Design review of a minibinder against a durian SKP1-like protein

The starting design was an 85-residue, three-helix minibinder modelled against the SKP1-like protein of Durio zibethinus. All structures and binding outcomes here were computed, and none was measured.

Target sequence: MLSSKKSRVLKIKTSDNEIFEVEEAVATMSKTIKIMAEDCSGEVIPLNNVHSTIFARVIEWCKKHVDDGEDLEYYKGALKNWDATFFEVDQAVLYHLLTAANSLDIKPLLHQGCQRFVDMINGKTVEEIRQLLHIKNDFTNEEEDETLKKLWSSVMGMNSFILL

Starting design: MITIEEFKALFDRFLSLQIDYATTNSEEDKKELEKVKEELEEAAKEIKDSDGRKELLYFLQSMNEEIQILAGLLKSMKEKAKEEQ

Modelled complex:
Amino acid sequence: MLSSKKSRVLKIKTSDNEIFEVEEAVATMSKTIKIMAEDCSGEVIPLNNVHSTIFARVIEWCKKHVDDGEDLEYYKGALKNWDATFFEVDQAVLYHLLTAANSLDIKPLLHQGCQRFVDMINGKTVEEIRQLLHIKNDFTNEEEDETLKKLWSSVMGMNSFILL
Amino acid sequence: MITIEEFKALFDRFLSLQIDYATTNSEEDKKELEKVKEELEEAAKEIKDSDGRKELLYFLQSMNEEIQILAGLLKSMKEKAKEEQ
Repeated sequence: MLSSKKSRVLKIKTSDNEIFEVEEAVATMSKTIKIMAEDCSGEVIPLNNVHSTIFARVIEWCKKHVDDGEDLEYYKGALKNWDATFFEVDQAVLYHLLTAANSLDIKPLLHQGCQRFVDMINGKTVEEIRQLLHIKNDFTNEEEDETLKKLWSSVMGMNSFILL
Repeated sequence: MITIEEFKALFDRFLSLQIDYATTNSEEDKKELEKVKEELEEAAKEIKDSDGRKELLYFLQSMNEEIQILAGLLKSMKEKAKEEQ
């Protein structure tokens, strides 16, 4: 088989000094790795902030999606079967995946992971909320109003975070 | 008058649009986010009864830590999108 840039292998060293050999097309779904590979041709690419267990998961996702492209409209909506299974992890692992996806600049992975994180946030049903209200410590009406105002301001301030 | 069920549905859509806009940086997503944000603000104002206000309080309180984490991630995503341009 004639080689192309698609067949080239990159060597990537994680924060715990594990070496990964990854096909260039797969690895360069990360714009961070793409830039580093262009700047340091032939050298081992260091990822000082990503542990090997998380990086292995990141590469698993990238291998699955390398032929899907980077069109973010494709990734909108509910997670597909494989992707939903991929994100069946606890919140700590999900947080590490999101941190790595952000650092490595893999927007489709970050988008899907954030969608999963929103699903975890929204997992409480209205009936569960009503049950929690029945067992919650009583606040005074004044404490309720002050707390609601602060929480609401935090939620609505989220738009200003986006605009930074 | 909006119920907490209807508020939750609108809030879910608000969060989803936050993610969409943070990743696409498109004018279409921005306009839809602003529209839904306005709808959410108006919906919160219409919850005036004591029971509805307690439901809203607990709903927001139960998610406060997760909302702060998401806000930090969205901020990082937005900053990287700007650097590409």

Binder helix 1 lay along the target from H111 to V126, with its phenylalanines reaching the stretch from W152 to N159. Helix 2 rested mainly against target W152 and M156. The long helix 3 ran from target D145 and L148, past I121 and F117, to K31 and K107. Much of the interface was hydrophobic, with salt bridges toward its ends. Each round made one mutation in the working design, meaning the best design up to that point.

Round 1. With K75->D, predicted affinity fell far below that of the working design. Binder K75, on helix 3, had rested against target F161. The variant could not be placed reliably, so its contacts were unknown. Aspartate probably lacked the long hydrocarbon stem that lets lysine lie against an aromatic ring. K75 was kept.

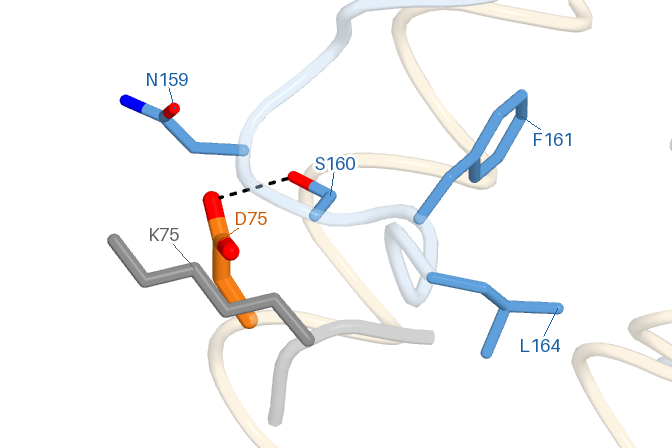
K75->D is shown with the old side chain in gray, the new one in orange, and target N159, S160, F161 and L164 in blue. Each close-up shows one of several predicted models, with close polar atoms joined by dashes; some don't hold up in repeat predictions, and the text doesn't count them.

Round 2. R53->Y against the working design gave the predicted binding advantage to the working design. Binder R53, early in helix 3, had formed a salt bridge with target D145. No dependable pose emerged for the variant, but a neutral tyrosine could not have supplied that charge pairing, a plausible cause of the loss. R53 stayed.

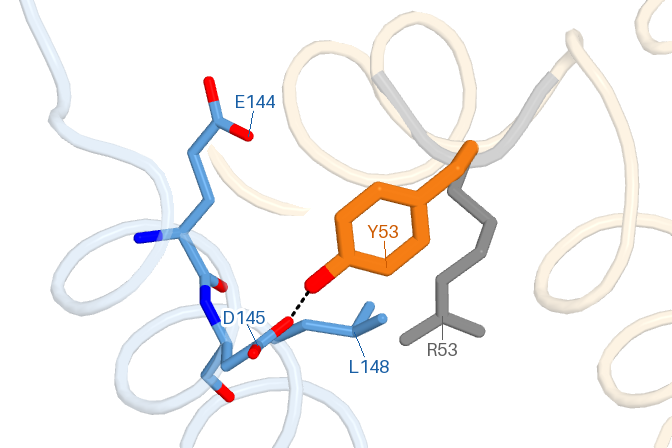
R53->Y is shown beside target E144, D145 and L148.

Round 3. The A44->T variant was predicted to bind far less tightly than the working design. Binder A44, on helix 2, had touched target W152, and the variant's placement was uncertain. Threonine branches close to the backbone and carries a hydroxyl there, which may have suited neither the helix nor the neighboring tryptophan. The mutation was dropped.

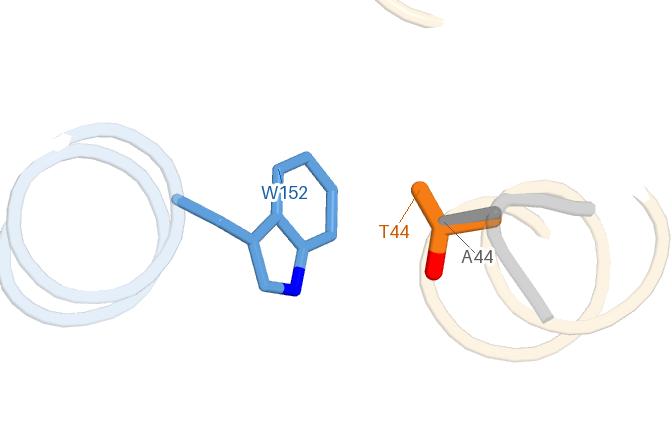
A44->T is shown with target W152.

Round 4. In the Y58->D variant, modelled recognition of the target was far poorer than in the working design. Binder Y58, on helix 3, had lain against target L132, L133 and K136. There was no trustworthy pose to inspect, though a short, charged side chain seemed a poor substitute for a ring covering leucines. Y58 was retained.

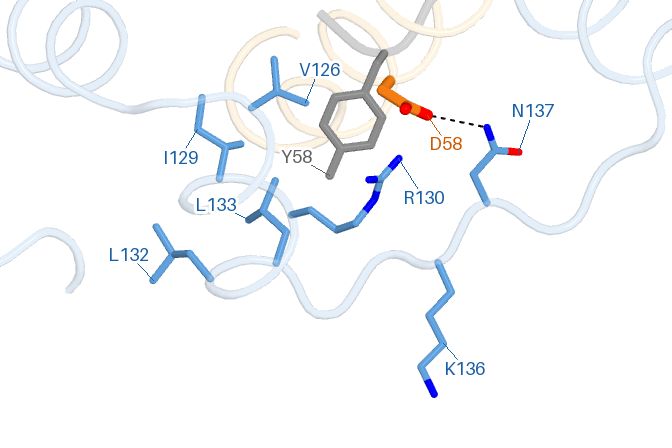
Y58->D is shown among target residues including L132, L133 and K136.

Round 5. With E66->I applied, binding was predicted to be reduced from that of the working design. Despite its charge, binder E66 on helix 3 had packed against target F117 and I121. Isoleucine might have been expected to suit such neighbors, so the old contacts did not explain the result, and the variant gave no reliable new ones. E66 stayed.

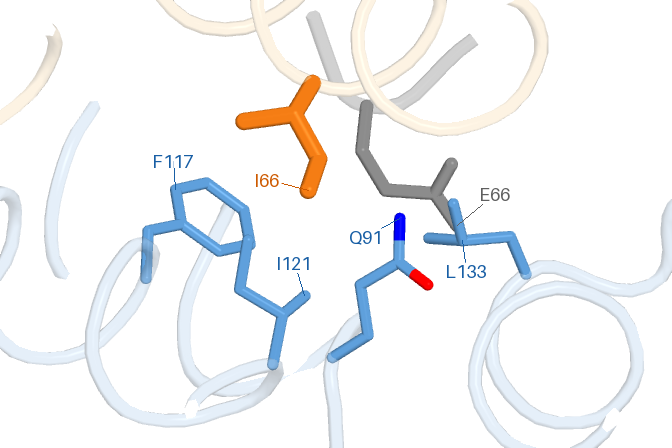
E66->I is shown with target Q91, F117, I121 and L133.

Round 6. Relative to the working design, T23->Y made a better predicted binder. Binder T23, late in helix 1, had touched target L72 and H111. Tyrosine kept H111 and exchanged L72 for K107 and P108, whose lysine stem and proline ring probably offered a good seat for an aromatic group. Elsewhere, binder K8 gained a hydrogen bond to target N122, while binder E5 lost its salt bridge to target R130. The mutation was carried forward.

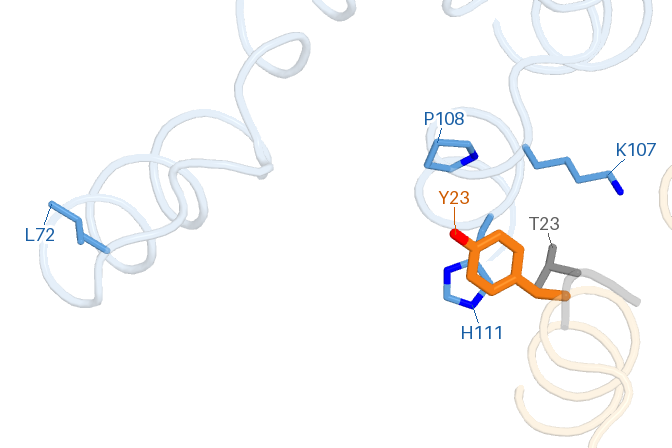
T23->Y is shown with target L72, K107, P108 and H111.

Round 7. With A44->Y, predicted affinity improved over the working design. Alanine on helix 2 had reached only target W152, whereas tyrosine also met L148. Binder K54 gained a hydrogen bond to target N141 as well. The ring probably covered more of the hydrophobic surface, suggesting that threonine's trouble had been its shape or polarity near the backbone rather than its size. Y44 joined Y23 in the working design.

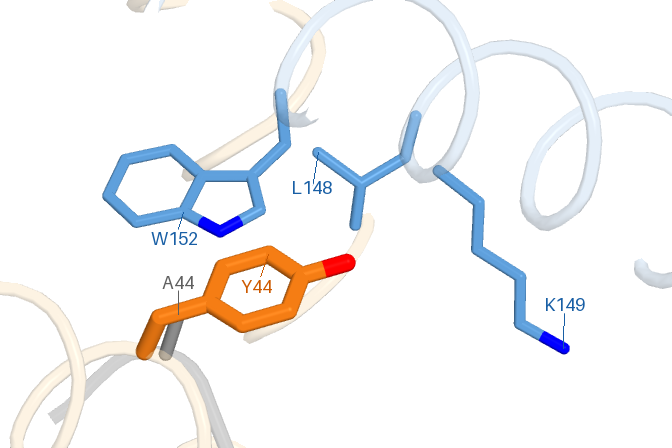
A44->Y is shown beside target L148, K149 and W152.

Round 8. Y58->D, now set against the updated working design, left the predicted binding advantage with the working design. Binder Y58 had covered target L132 and L133 and hydrogen-bonded to E144, while aspartate held no lasting contact. Neighboring binder F59 also lost target I129. Together with round 4, this suggested that the position needed tyrosine's reach and surface, and Y58 was kept.

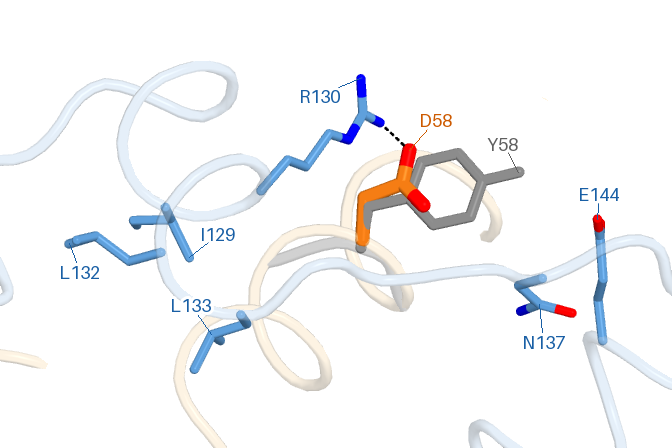
Y58->D is shown among target residues including L132, L133 and E144.

Round 9. The S16->K variant was predicted to bind far less tightly than the working design. Binder S16, on helix 1, had hydrogen-bonded to target Q115 through both backbone and side chain. Lysine instead touched target V118 and formed a salt bridge with D119. That new pairing apparently did not repay the loss of the close polar fit, or of contacts elsewhere such as binder Y58 with target L132. S16 stayed.

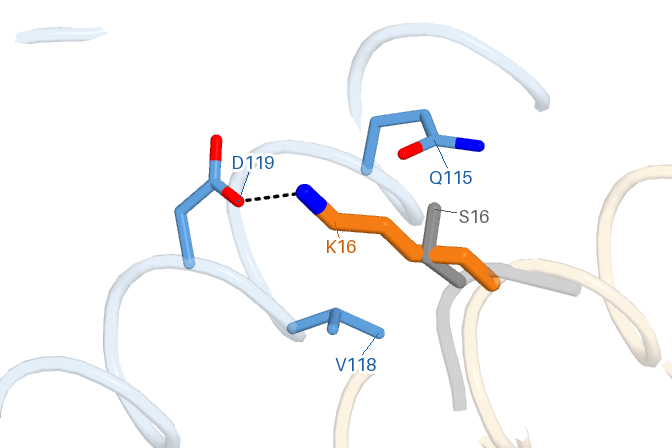
S16->K is shown with target Q115, V118 and D119.

Round 10. In the S62->Y variant, modelled recognition was about equal to that of the working design. Binder S62, on helix 3, had touched target K124, and tyrosine added I121 and I129. Among other shifts, binder K8 traded its hydrogen bonds with target N122 for bonding to the K124 backbone. Gains and losses may have cancelled, and the mutation was not adopted.

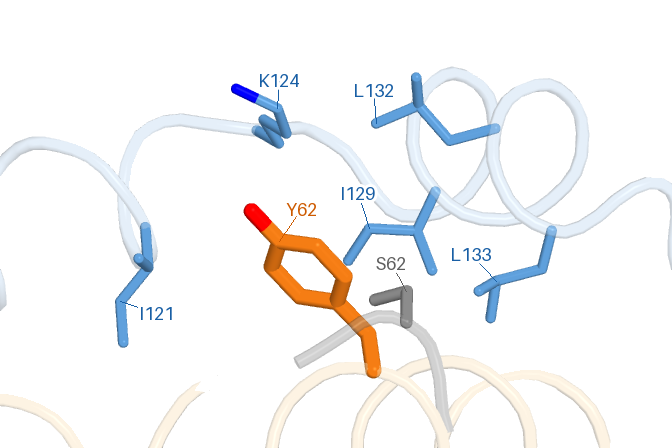
S62->Y is shown among target residues including I121, K124 and I129.

Round 11. With I19->V applied, binding was predicted to be enhanced over the working design. Both side chains at this helix 1 position sat against target C114 and Q115, so the contacts did not explain the gain. Valine, equally nonpolar in character but one carbon smaller, may simply have fitted more comfortably. V19 was carried forward with Y23 and Y44.

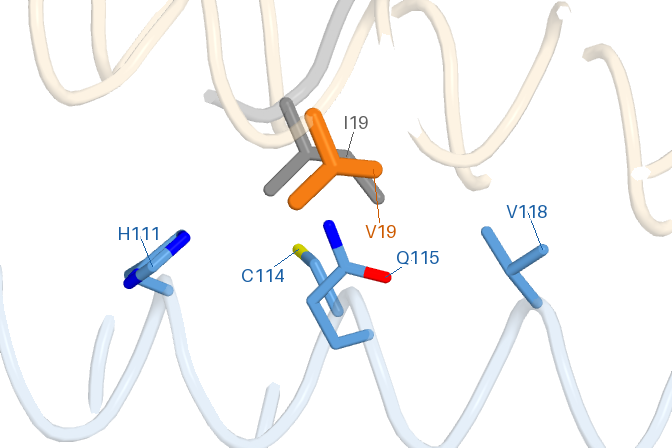
I19->V is shown with target H111, C114, Q115 and V118.

Round 12. With E5->R, predicted affinity stayed about level with the working design. Binder E5, early in helix 1, had touched target V126 and was again paired with target R130. Arginine kept the V126 contact without the salt bridge, which suggested that this charge pair contributed little. E5 remained.

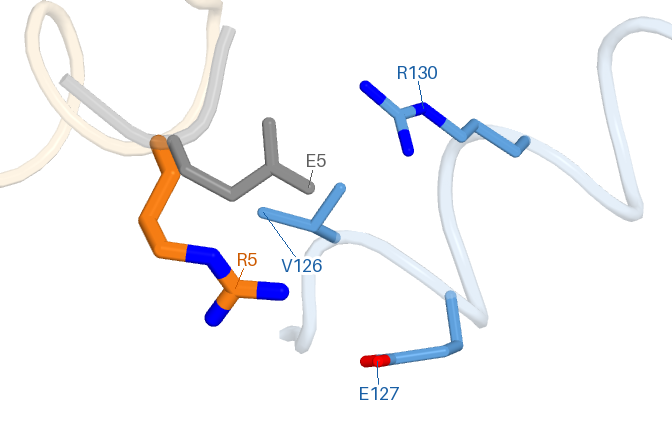
E5->R is shown beside target V126, E127 and R130.

Round 13. L74->E against the working design gave the working design a large advantage in predicted binding. Binder L74, on helix 3, had only grazed target C114, while glutamate met target S160, F161 and L163. Placing a carboxylate among largely nonpolar neighbors without a positive partner was probably costly, despite the added contact. L74 was kept.

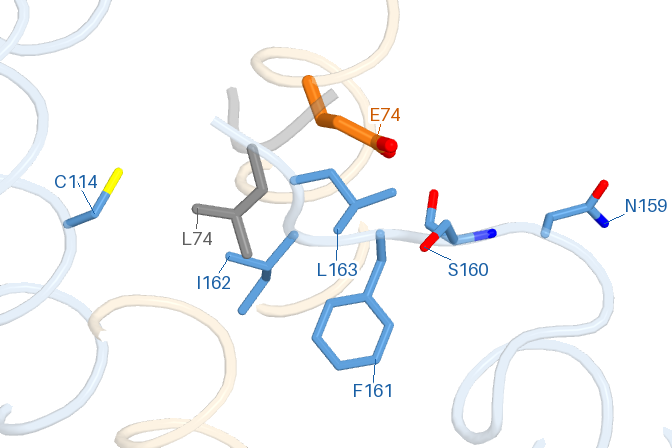
L74->E is shown among target residues including C114, S160, F161 and L163.

Round 14. The L57->I variant was predicted to bind about as tightly as the working design. Binder L57, on helix 3, had lain against target E144, T147 and L148. Isoleucine kept these and added L151, but binder N64 lost that same target residue, and polar contacts around target E144 were reshuffled. The exchange appeared roughly even, and L57 stayed.

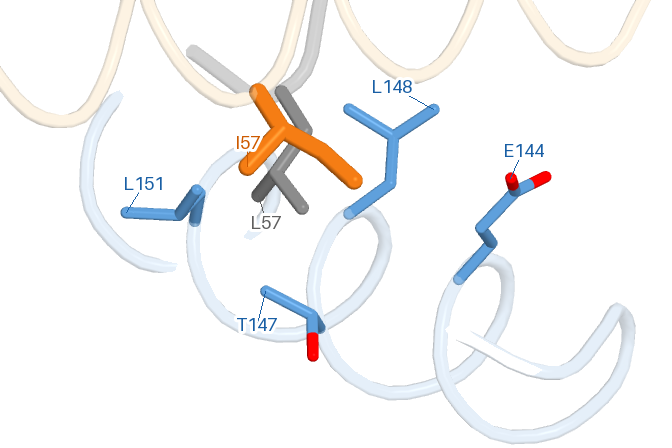
L57->I is shown with target E144, T147, L148 and L151.

Round 15. In the D12->F variant, computed recognition roughly matched that of the working design. Binder D12, on helix 1, had only brushed target V118 and N122, whereas phenylalanine settled against I121 and N122. Binder L15 and Q18 gained target F161, but binder I4 and E5 lost target V126, possibly offsetting the benefit. D12 was retained.

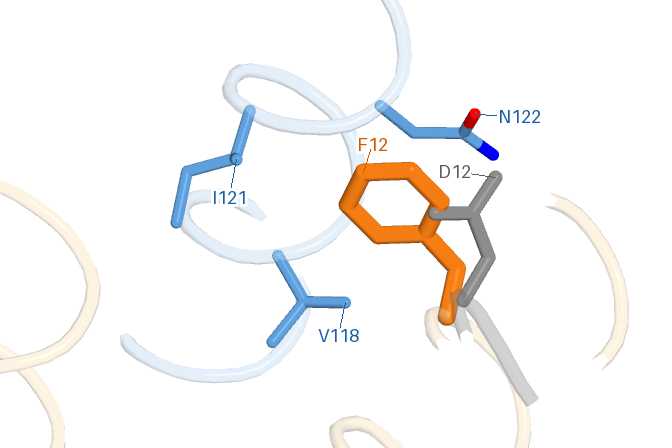
D12->F is shown beside target V118, I121 and N122.

Round 16. With S62->Y applied to the working design that now carried V19, predicted binding was reduced. Tyrosine kept serine's contact with target K124, added I129 and hydrogen-bonded to the I121 backbone. However, the hydrogen bonds from binder K54 to target N141 and from binder Y58 to target E144 disappeared. In both attempts, the larger ring seemed to win local contacts at the expense of others. S62 stayed.

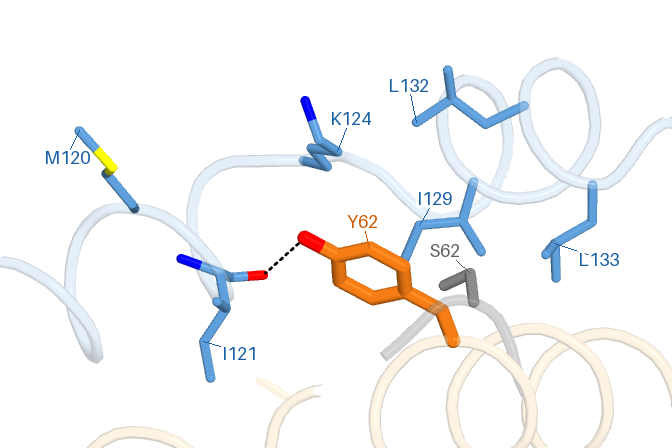
S62->Y is shown among target residues including M120, I121, K124 and I129.

Round 17. Relative to the working design, G72->N made a roughly equivalent predicted binder. Neither residue at this helix 3 position kept up any contact with the target, which probably explained the indifference. G72 was left in place.

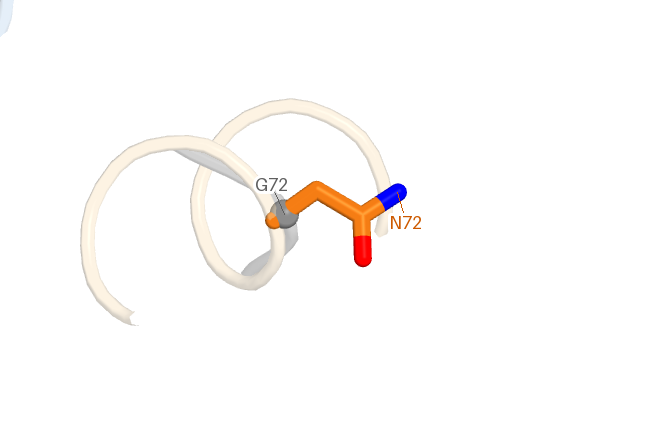
G72->N is shown with no target residue near enough to be drawn.

Round 18. With V19->E, predicted affinity dropped far below that of the working design. Binder V19 had sat against target C114 and Q115, and the variant could not be positioned with confidence. Since isoleucine had been accommodated and valine had done better, the site probably preferred a compact nonpolar group to a longer, charged one. V19 was kept.

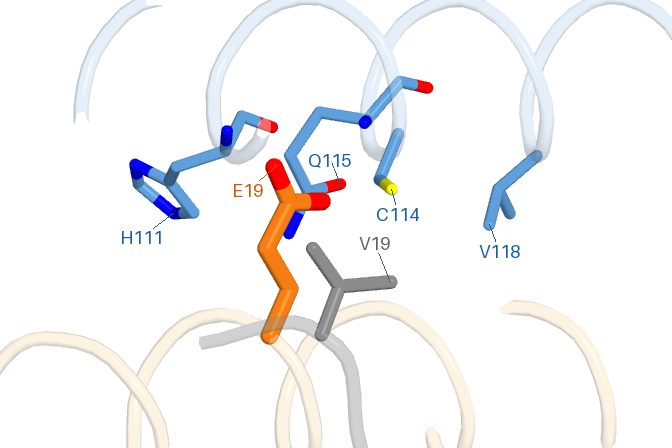
V19->E is shown laid onto the earlier design's pose, with target H111, C114, Q115 and V118.

The best design overall carried I19->V + T23->Y + A44->Y. It was predicted to bind far better than the start, and its interface was modelled with confidence.

Final design: MITIEEFKALFDRFLSLQVDYAYTNSEEDKKELEKVKEELEEAYKEIKDSDGRKELLYFLQSMNEEIQILAGLLKSMKEKAKEEQ

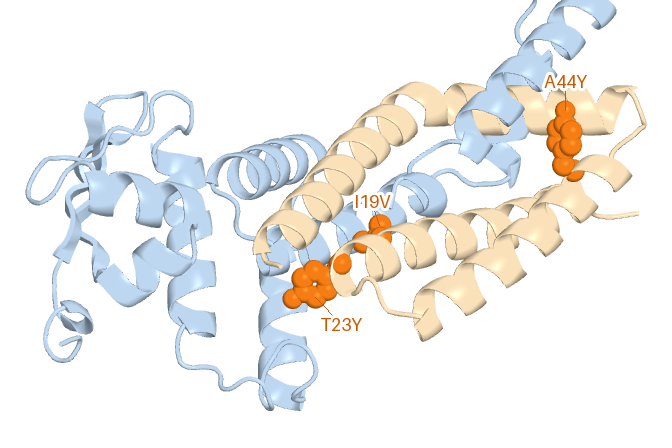
The whole final complex is shown with the target in pale blue, the binder in pale orange and the side chains that differ from the start as orange spheres.

Against this target, the predictions favored side chains matched to each patch in size and chemistry. Tyrosine suited binder position 23, against target K107, P108 and H111, and position 44, against target L148 and W152. It was also worth keeping at position 58, over target L132 and L133. Near target C114 and Q115, smaller residues were preferred: a nonpolar valine at binder position 19 and a hydrogen-bonding serine at 16.

On helix 3, the predictions favored keeping R53 opposite target D145, along with E66, L74 and K75, although each was compared with only one alternative. Binder F7, F11, F14, L15, F59, I67, I69, L70 and L73 supplied much of the remaining modelled hydrophobic contact and were never varied. Binder positions 5, 12, 57 and 72 tolerated the mutations tried without a clear gain.

The predictions disfavored acidic residues at binder positions 19, 58, 74 and 75, lysine at 16 and threonine at 44, while tyrosine at 62 was neutral at best. Extra contacts or a new salt bridge were not enough in themselves. The predicted gains came from aromatic rings at 23 and 44 and a compact nonpolar side chain at 19.